The site on this DUF192 domain-containing protein from Peptoclostridium mixes oily surface with positive charge. A helix displays phenylalanines beside a lysine and an arginine, and nearby loops add methionine, histidine and more phenylalanine. A binder has to cover the rings without stranding the charged groups away from water or a partner.

Target sequence: MKIKVAGEELILFSRARLANSFFKRFRGLMGIKGLPEGECLVITPCSSIHTFFMKFAIDAAFVDKDMRVLKIVKELRPGNTVMPVKGAYSVIEADSRFSPMKGLNVGDMLKLIDE

Starting antibody Fv: VH: DVQLQESGPSLVKPSQTLSLTCSVTGDVDTIYGLSWIRKFPGNRLEYMGFVTFNGIKYYNPSLKSRISITRDTSKNQYYLDLNSVTTEDTATYYCANVFGEYWGQGTLVTVSA VL: DIVLTQSPATLSVTPGNSVSLSCRASQSVDDDLHWYQQKSHESPRLLIKYASESVSGIPSRFSGSGSGTDFTLSINSVETEDFGMYFCQQDYTESITFGGGTKLEIK

Computed backbone of the complex, before any changes:
């Protein structure tokens, strides 16, 4: 899967992996050393996150069911939590070192593209 | 490297509580949660339940009224309690991390009068 | 509960030949299906995760395929150390279940 900002040509993430089962959501990114540039993990359903047992800092975008950005947390270091975000249905996580979320704003509409 | 070891009685009488301990040693920070699984005579596996590092628990519905899974983080130990056992509970009991990557050696528990 | 049906129940093979083991789920489990090996007097060992992902330390002759309801574990050029029980397991939901197993034995 890929993710772009709706109405724009540029791809925000070229490889979005889906975590939509209990153990995939529970595992998240725990224990891995990082994600490649252009890769993200989409956790759904999800409204809160933690970074315990993480090995790298992440950028996280909380989105509603329509993929509208509700909150962006940048450089979330291991050992932290983000309290439940009202209205969030999914969280998009990327490695802070390569994350394109710098240009992303609250209120932006995102679109999943099947490849 | 992580090691898991089951311990507890090998013989339990009907109607008693079966209590087992799983001790975790080595790189304990790679264990995010612990499962209990049992193997019956005849090679049938049954997933009994789990507990995660942040306290999320699941119990197999067939055992839900009889099973308790708990942990003591200060000792790196996980516990299985199975109440009101019968001869049908005779099995080899295993602990494993919730992702099935690390398993204990198993302990045979016989339920007999 | 999601029922996993493994076939055949027993598979006799001459070392050096290749085999395929089947696991069929009663409903879709997407790719949340895992394969374990258990030899006599040993604990289960994870062989394949998420239908087809390799596991560190597992010989490359083991491979998995499938998604949804139909899954296959393949063993290329069976070795004498491969004989034993093979189980599929799903964790698509927290109601985790195992298949009934396939016994791989020497012909």
């Amino acid at each position: 899967m890929k993710i772009k900002v709706a109405g724009e040509e540029l791809i925000l993430f070229s490889r979005a992996r889906l975590a939509n089962s209990f153990f995939k959501r529970f595992r998240g990114l725990m224990g891995i050393k990082g994600l490649p540039e252009g890769e993200c993990l989409v956790i759904t359903p999800c409204s809160s996150i933690h970074t315990f047992f993480m090995k790298f800092a992440i950028d996280a975008a909380f989105v509603d069911k329509d993929m509208r950005v509700l909150k962006i947390v940048k450089e979330l270091r291991p050992g932290n939590t983000v309290m439940p975000v009202k209205g969030a249905y999914s969280v998009i996580e990327a490695d802070s070192r390569f994350s394109p979320m710098k240009g992303l704003n609250v209120g932006d509409m995102l679109k999943l593209i099947d490849e | 490297d992580v090691q898991l070891q089951e311990s507890g009685p090998s013989l339990v009488k009907p109607s008693q509580t079966l209590s087992l301990t799983c001790s975790v040693t080595g790189d304990v920070d790679t264990i995010y949660g612990l499962s209990w699984i049992r193997k019956f005579p005849g090679n049938r596996l049954e997933y009994m339940g789990f507990v995660t590092f942040n306290g999320i628990k699941y119990y197999n519905p067939s055992l839900k009224s009889r099973i308790s899974i708990t942990r003591d983080t200060s000792k790196n130990q996980y516990y299985l309690d199975l109440n009101s056992v019968t001869t049908e509970d005779t099995a080899t009991y295993y602990c494993a991390n919730v992702f099935g990557e690390y398993w204990g050696q198993g302990t045979l528990v016989t339920v007999s009068a | 509960d999601i029922v996993l049906t493994q076939s055949p129940a027993t598979l006799s093979v001459t070392p050096g030949n290749s085999v395929s083991l089947s696991c069929r789920a009663s409903q879709s489990v997407d790719d949340d299906l895992h394969w374990y090996q258990q030899k006599s007097h040993e604990s289960p060992r994870l062989l394949i995760k998420y239908a087809s992902e390799s596991v560190s330390g597992i010989p490359s002759r083991f491979s998995g395929s499938g998604s949804g309801t139909d899954f296959t574990l393949s063993i290329n050029s069976v070795e004498t150390e491969d004989f034993g029980m093979y189980f599929c397991q799903q964790d698509y939901t927290e109601s985790i279940t195992f298949g009934g197993g396939t016994k791989l034995e020497i012909k």

All structures and binding effects here come from computational prediction, not from experiments. Binder residues carry H: or L: for the heavy or light chain and are numbered sequentially along each; unprefixed residues belong to the target. Each mutant is built from and compared with the working design, the best one so far.

The first mutant combines H:Y32→V in CDR-H1, where tyrosine rests on F26, M30 and F53, with L:Y92→R in CDR-L3, where tyrosine grazes S21 and F22. Our model suggests that the pair enhances recognition of the target, and it becomes the working design. Valine keeps the tyrosine's partners, arginine makes only glancing contacts, and H:D29 now lies against F53. A compact side chain may let CDR-H1 settle closer, though either substitution could be responsible.

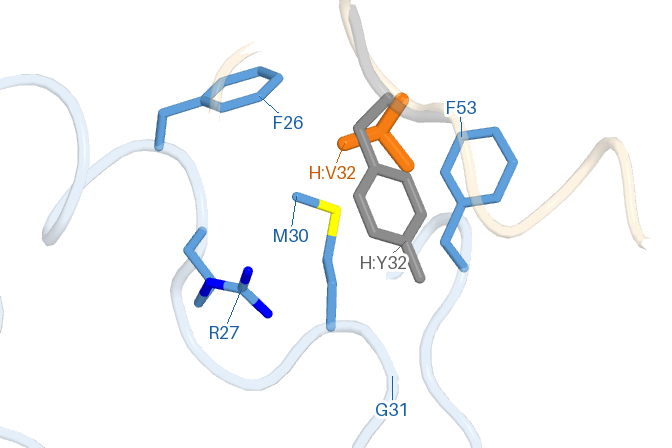
H:Y32→V among F26, R27, M30, G31 and F53, with the old side chain gray, the new one orange and the target blue. Here and below, any dashes link polar atoms that lie close in one sampled model; the text counts only contacts that most of the models share.

H:N54→D changes a CDR-H2 residue that only brushes F26. In this binder, the substitution is predicted to leave binding about the same, and it is not kept. Aspartate brushes F26 too; elsewhere, L:R92 gains a hydrogen bond to N20 and H:I56 leaves F22. The position is probably exposed enough to accept a charge.

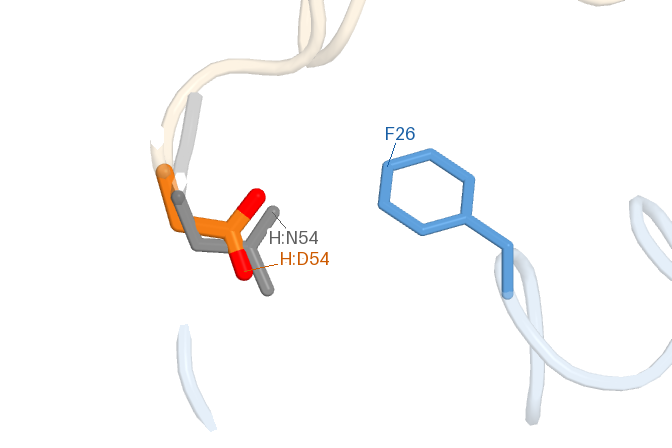
H:N54→D beside F26.

H:F99→L replaces the CDR-H3 ring lying against F23, F26 and R27, while L:D31→L removes the CDR-L1 salt bridge partner of K24. The expected effect on affinity is severely detrimental, and the mutant is dropped. No reliable bound structure emerges. Losing an aromatic face, a charge pair or both could account for this.

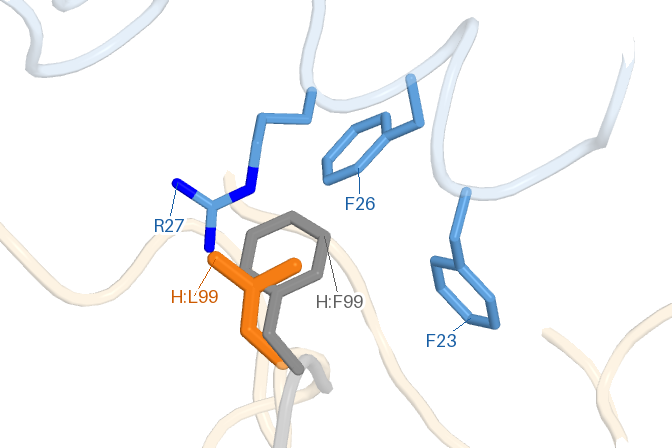
H:F99→L overlaid on the working design's pose, with F23, F26 and R27.

The next mutant pairs H:D29→L, at a contact with F53, with H:F50→I, at a CDR-H2 ring touching F22 and F23. If these substitutions were made, binding would probably be compromised, so the working design stands. Leucine scarcely reaches F53, and isoleucine keeps F23 but loses F22. New contacts elsewhere, including H:V98 on F26, apparently fail to make up for the thinner coverage.

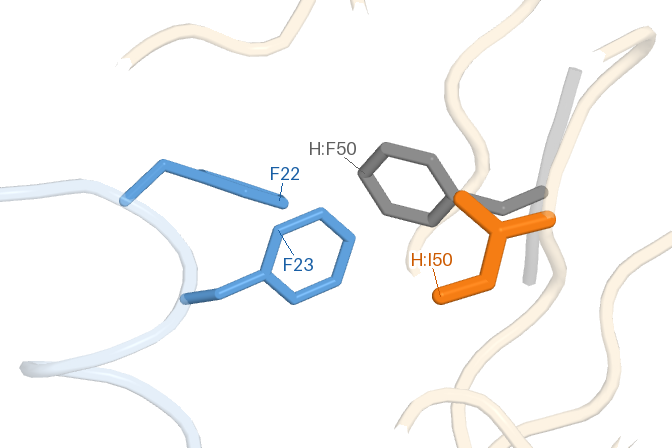
H:F50→I with F22 and F23.

H:F50→Y and H:F53→M alter the ring on F22 and F23 together with its CDR-H2 neighbour on F26, H50, F52 and F53. Our model suggests that the combination greatly hinders recognition, and it is discarded. The complex cannot be placed with confidence. A hydroxyl may fit poorly among phenylalanines, and methionine lacks a broad flat face, but the two effects are not separated.

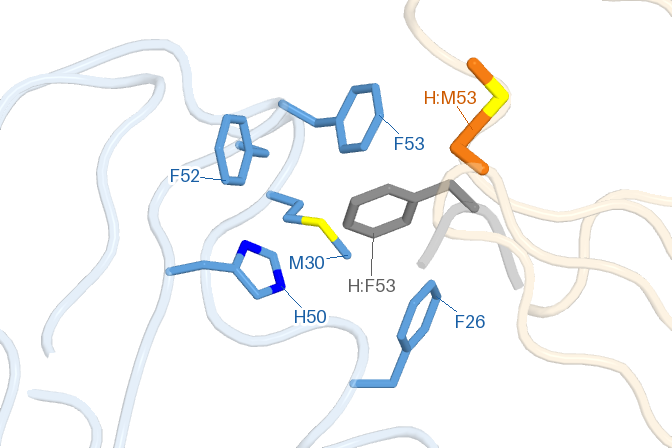
H:F53→M with F26, M30, H50, F52 and F53.

H:F99→V changes only the ring that meets F23, F26 and R27. In this binder, it is predicted to reduce binding sharply and is not retained. There is no trustworthy pose to inspect. Valine is hydrophobic but short, so oiliness alone seems insufficient here; the reach and flat surface of phenylalanine probably matter.

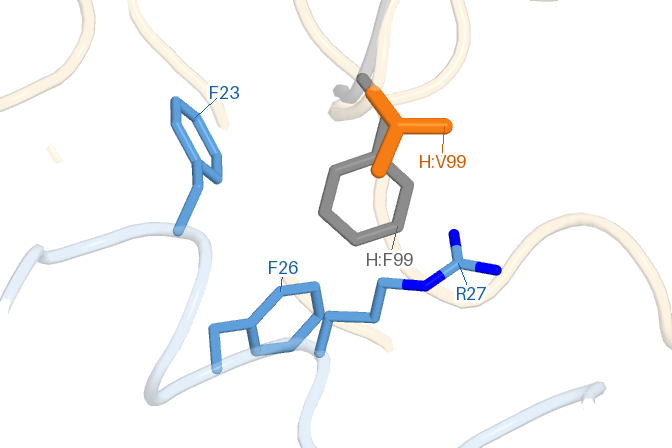
H:F99→V with F23, F26 and R27.

H:T52→V, at a CDR-H2 contact with F26, is combined with H:F53→M, at the ring spanning F26, H50, F52 and F53. The computed effect on affinity is detrimental, and the working design is unchanged. Valine touches F26 and F53, but methionine holds only F53, and neighbouring contacts reshuffle. Giving up H50 and F52 is a plausible cost. A pose survives this time, hinting that H:F50→Y contributed to the earlier, larger loss.

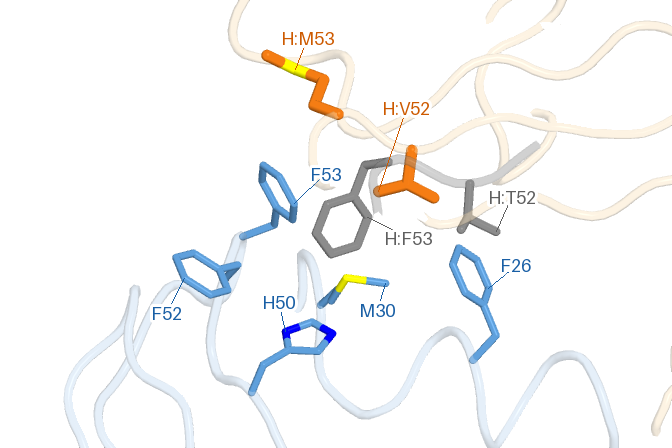
H:F53→M and H:T52→V with F26, M30, H50, F52 and F53.

H:F99→V, at the ring on F23, F26 and R27, now comes with L:D32→E, which lengthens a CDR-L1 side chain hydrogen-bonded to S21. With both in place, binding would probably be badly compromised, and neither is kept. The model finds no dependable pose. Since the valine does this by itself, little can be learned about the glutamate.

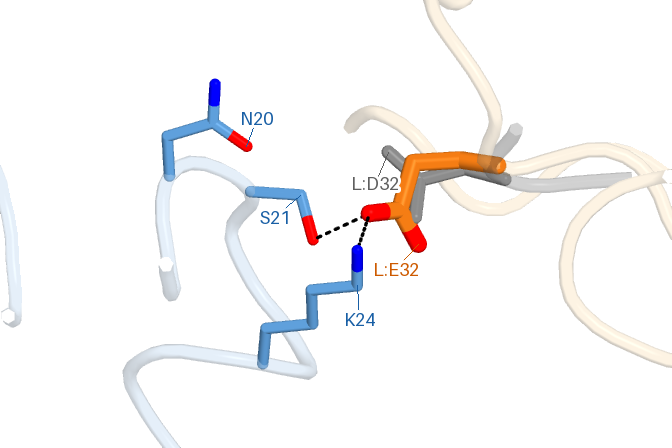
L:D32→E near N20, S21 and K24.

L:Y50→W enlarges the CDR-L2 ring against K24, and L:I96→L reshapes a CDR-L3 contact with F23. Our model suggests that together they have little effect on recognition, so the working design stays. Each new residue keeps its predecessor's partner, consistent with swaps that preserve aromatic and aliphatic character.

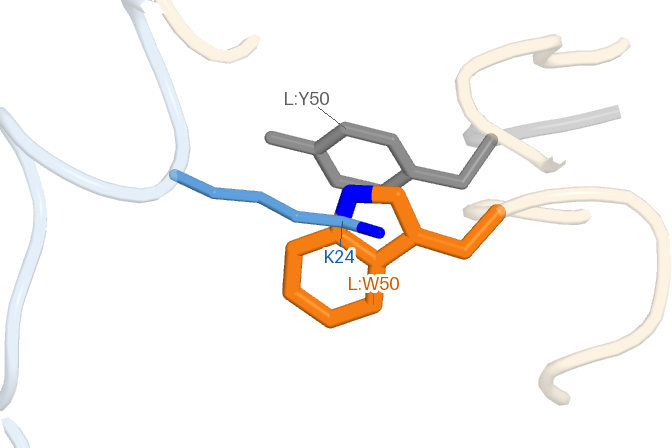
L:Y50→W beside K24.

H:F53→W expands the ring on F26, H50, F52 and F53, while L:D91→I replaces a CDR-L3 carboxylate lying against F23. In this binder, the pair is predicted to boost binding, and both enter the working design. The partners stay the same, although L:K49 now sits near the like-charged R27. Tryptophan offers more surface to the aromatic cluster, and isoleucine should suit a phenyl ring better than an acid does. Either or both may supply the gain.

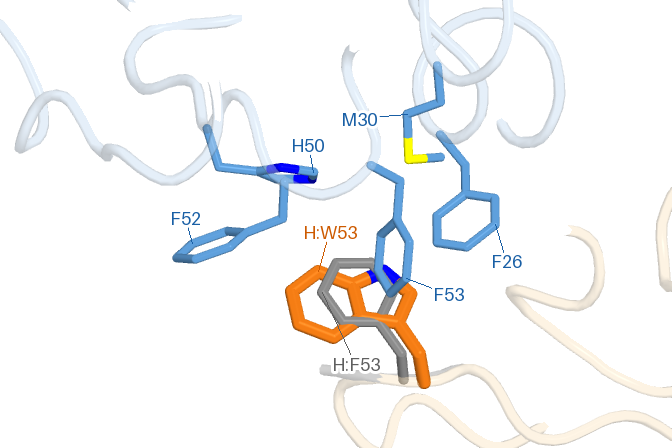
H:F53→W with F26, M30, H50, F52 and F53.

H:E101→W replaces a CDR-H3 glutamate that forms a salt bridge with R27 in the working design. The expected effect on affinity is detrimental, and glutamate stays. Tryptophan does lie against R27, but contact with a ring evidently does not repay the lost charge pairing.

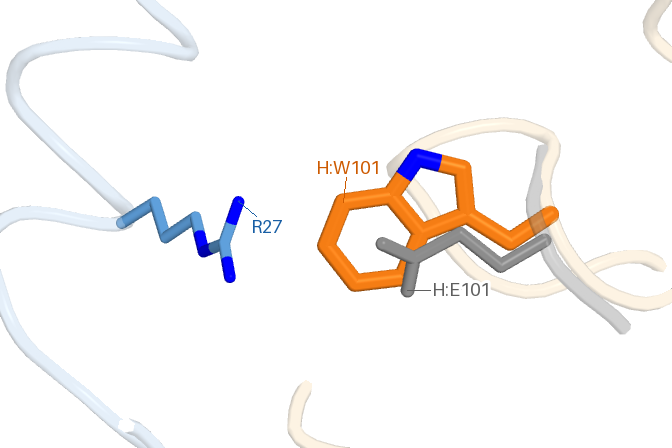
H:E101→W beside R27.

L:Y50→W, at the K24 contact, is next paired with L:R92→Q, where arginine skims N20 and S21. If these changes were made, binding would probably weaken, so they are set aside. Tryptophan spreads over F23, K24 and R27, the glutamine backbone hydrogen-bonds to that of F22, and L:D32 pairs with K24. However, H:E101 loses its bridge to R27, which may outweigh those additions.

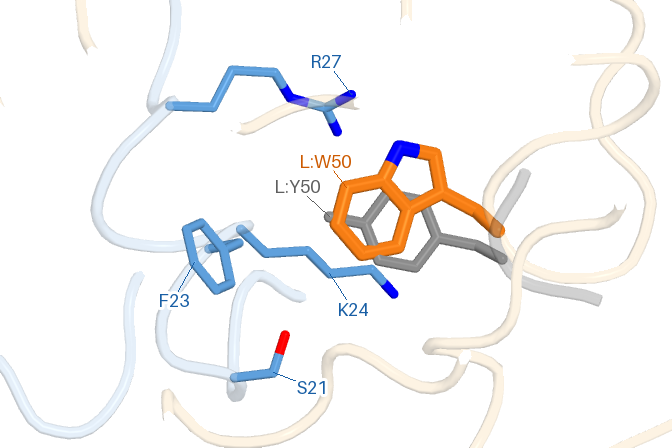
L:Y50→W with S21, F23, K24 and R27.

H:T52→D puts an acid where threonine touches F26, alongside L:Y50→W at the K24 contact. Our model suggests that this hinders recognition, and the mutant is not adopted. Aspartate stays against F26, an unpromising setting for a charge. Tryptophan again reaches F23 and R27 while the H:E101 bridge disappears. It may disturb the arginine in this background, though it was tolerated alongside L:I96→L in an earlier one.

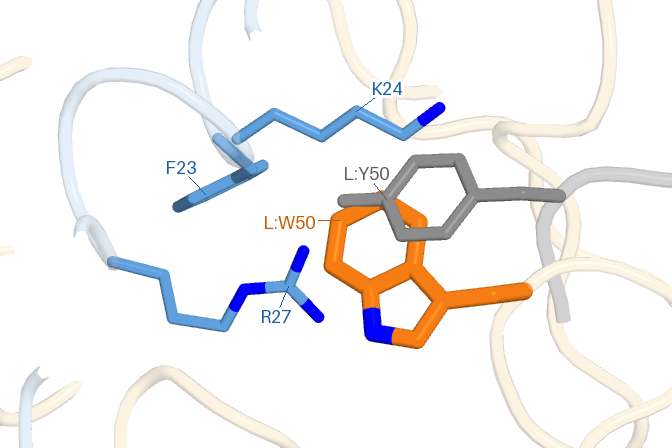
L:Y50→W with F23, K24 and R27.

H:D29→W changes a contact with F53, and H:F99→D changes the ring on F23, F26 and R27. In this binder, the two are predicted to reduce binding and are left out. Tryptophan hardly meets F53. Aspartate forms a salt bridge with R27 but abandons both phenylalanines, and H:E101 loses its own bridge, so packing seems to be spent for no added charge pairing. A pose persists, unlike with leucine or valine here, perhaps owing to the new bridge or the updated working design.

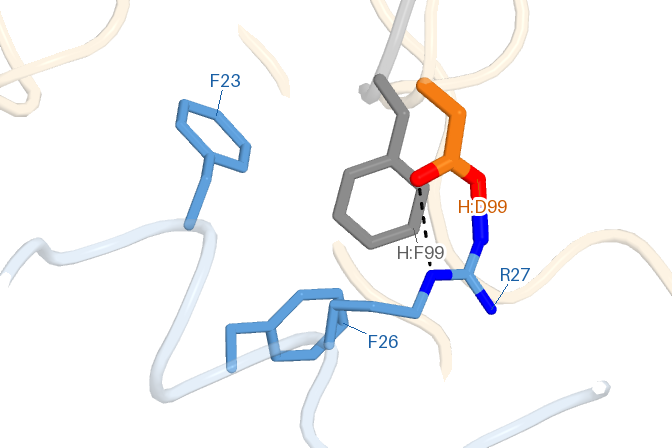
H:F99→D with F23, F26 and R27.

H:W53→P replaces the ring covering F26, H50, F52 and F53, and L:D30→L changes a CDR-L1 residue at the fringe of N20. The computed effect on affinity is strongly detrimental, and the mutant is dropped. No credible complex is obtained. Proline is the likelier cause, since it removes a broad contact surface and constrains the loop, but it is not tested alone.

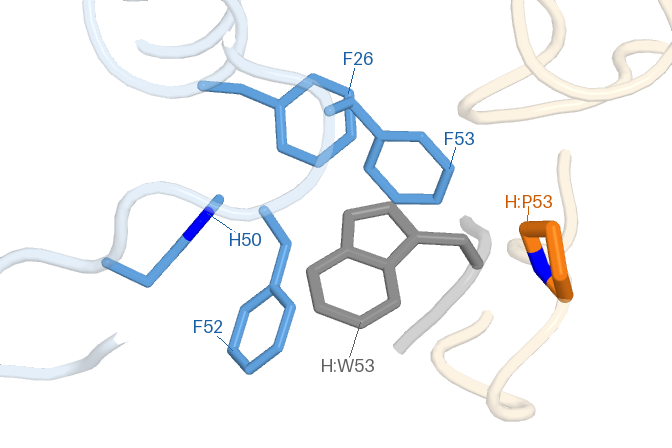
H:W53→P overlaid on the working design's pose, with F26, H50, F52 and F53.

L:I96→P alters a CDR-L3 side chain resting on F23. If this substitution were made, binding would probably be improved, and it joins the working design. Proline still touches F23; H:V98 gains F26, L:D32 bridges to K24, and L:K49 is no longer close to R27. Proline may steady the loop while keeping a nonpolar face against the ring, letting nearby residues seat better.

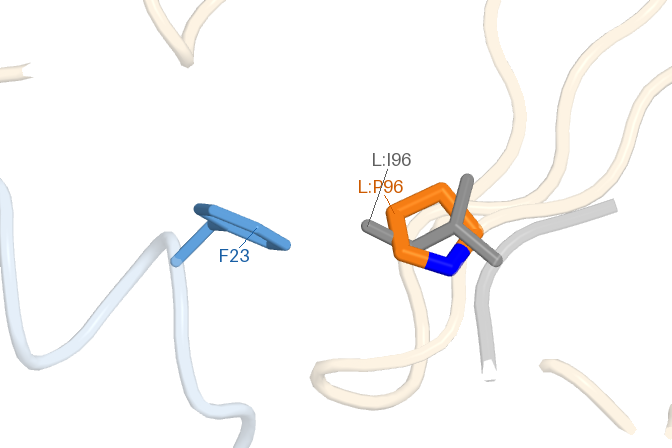
L:I96→P against F23.

This is the best design overall. It carries H:Y32→V, H:F53→W, L:Y92→R, L:D91→I and L:I96→P, has a confidently modelled interface, and is predicted to bind far better than the starting Fv.

Final sequence: VH: DVQLQESGPSLVKPSQTLSLTCSVTGDVDTIVGLSWIRKFPGNRLEYMGFVTWNGIKYYNPSLKSRISITRDTSKNQYYLDLNSVTTEDTATYYCANVFGEYWGQGTLVTVSA VL: DIVLTQSPATLSVTPGNSVSLSCRASQSVDDDLHWYQQKSHESPRLLIKYASESVSGIPSRFSGSGSGTDFTLSINSVETEDFGMYFCQQIRTESPTFGGGTKLEIK

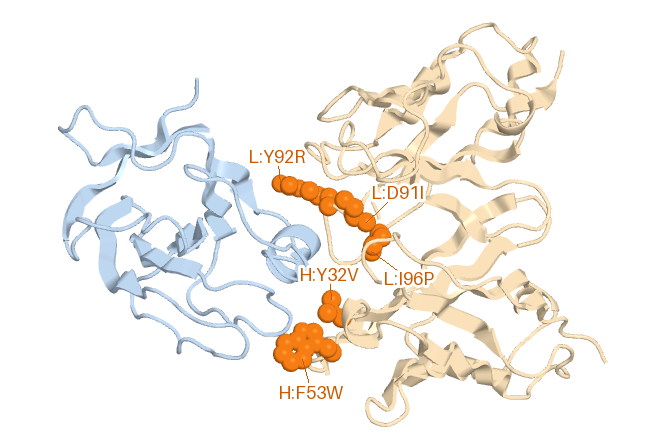
The final complex, with the target pale blue, the binder pale orange and side chains that differ from the start as orange spheres.

The predictions favor broad aromatic side chains over the target's hydrophobic patch: phenylalanine at H:99 against F26 and R27, tryptophan or phenylalanine at H:53 across F26, H50, F52 and F53, and phenylalanine at H:50 on F22 and F23. Smaller nonpolar residues fill in around them, with valine at H:32 and H:98, isoleucine at L:91 and proline at L:96. Several of these preferences rest on paired substitutions; those at H:99 and L:96 have support from single ones.

For the charges, the predictions favor acids, most clearly H:E101 opposite R27, with L:D31 and L:D32 meeting K24 and L:Y50 lying alongside the lysine. They argue against shrinking the central rings, placing new acids against the phenylalanines, or adding bulk near R27 at the expense of its salt bridge.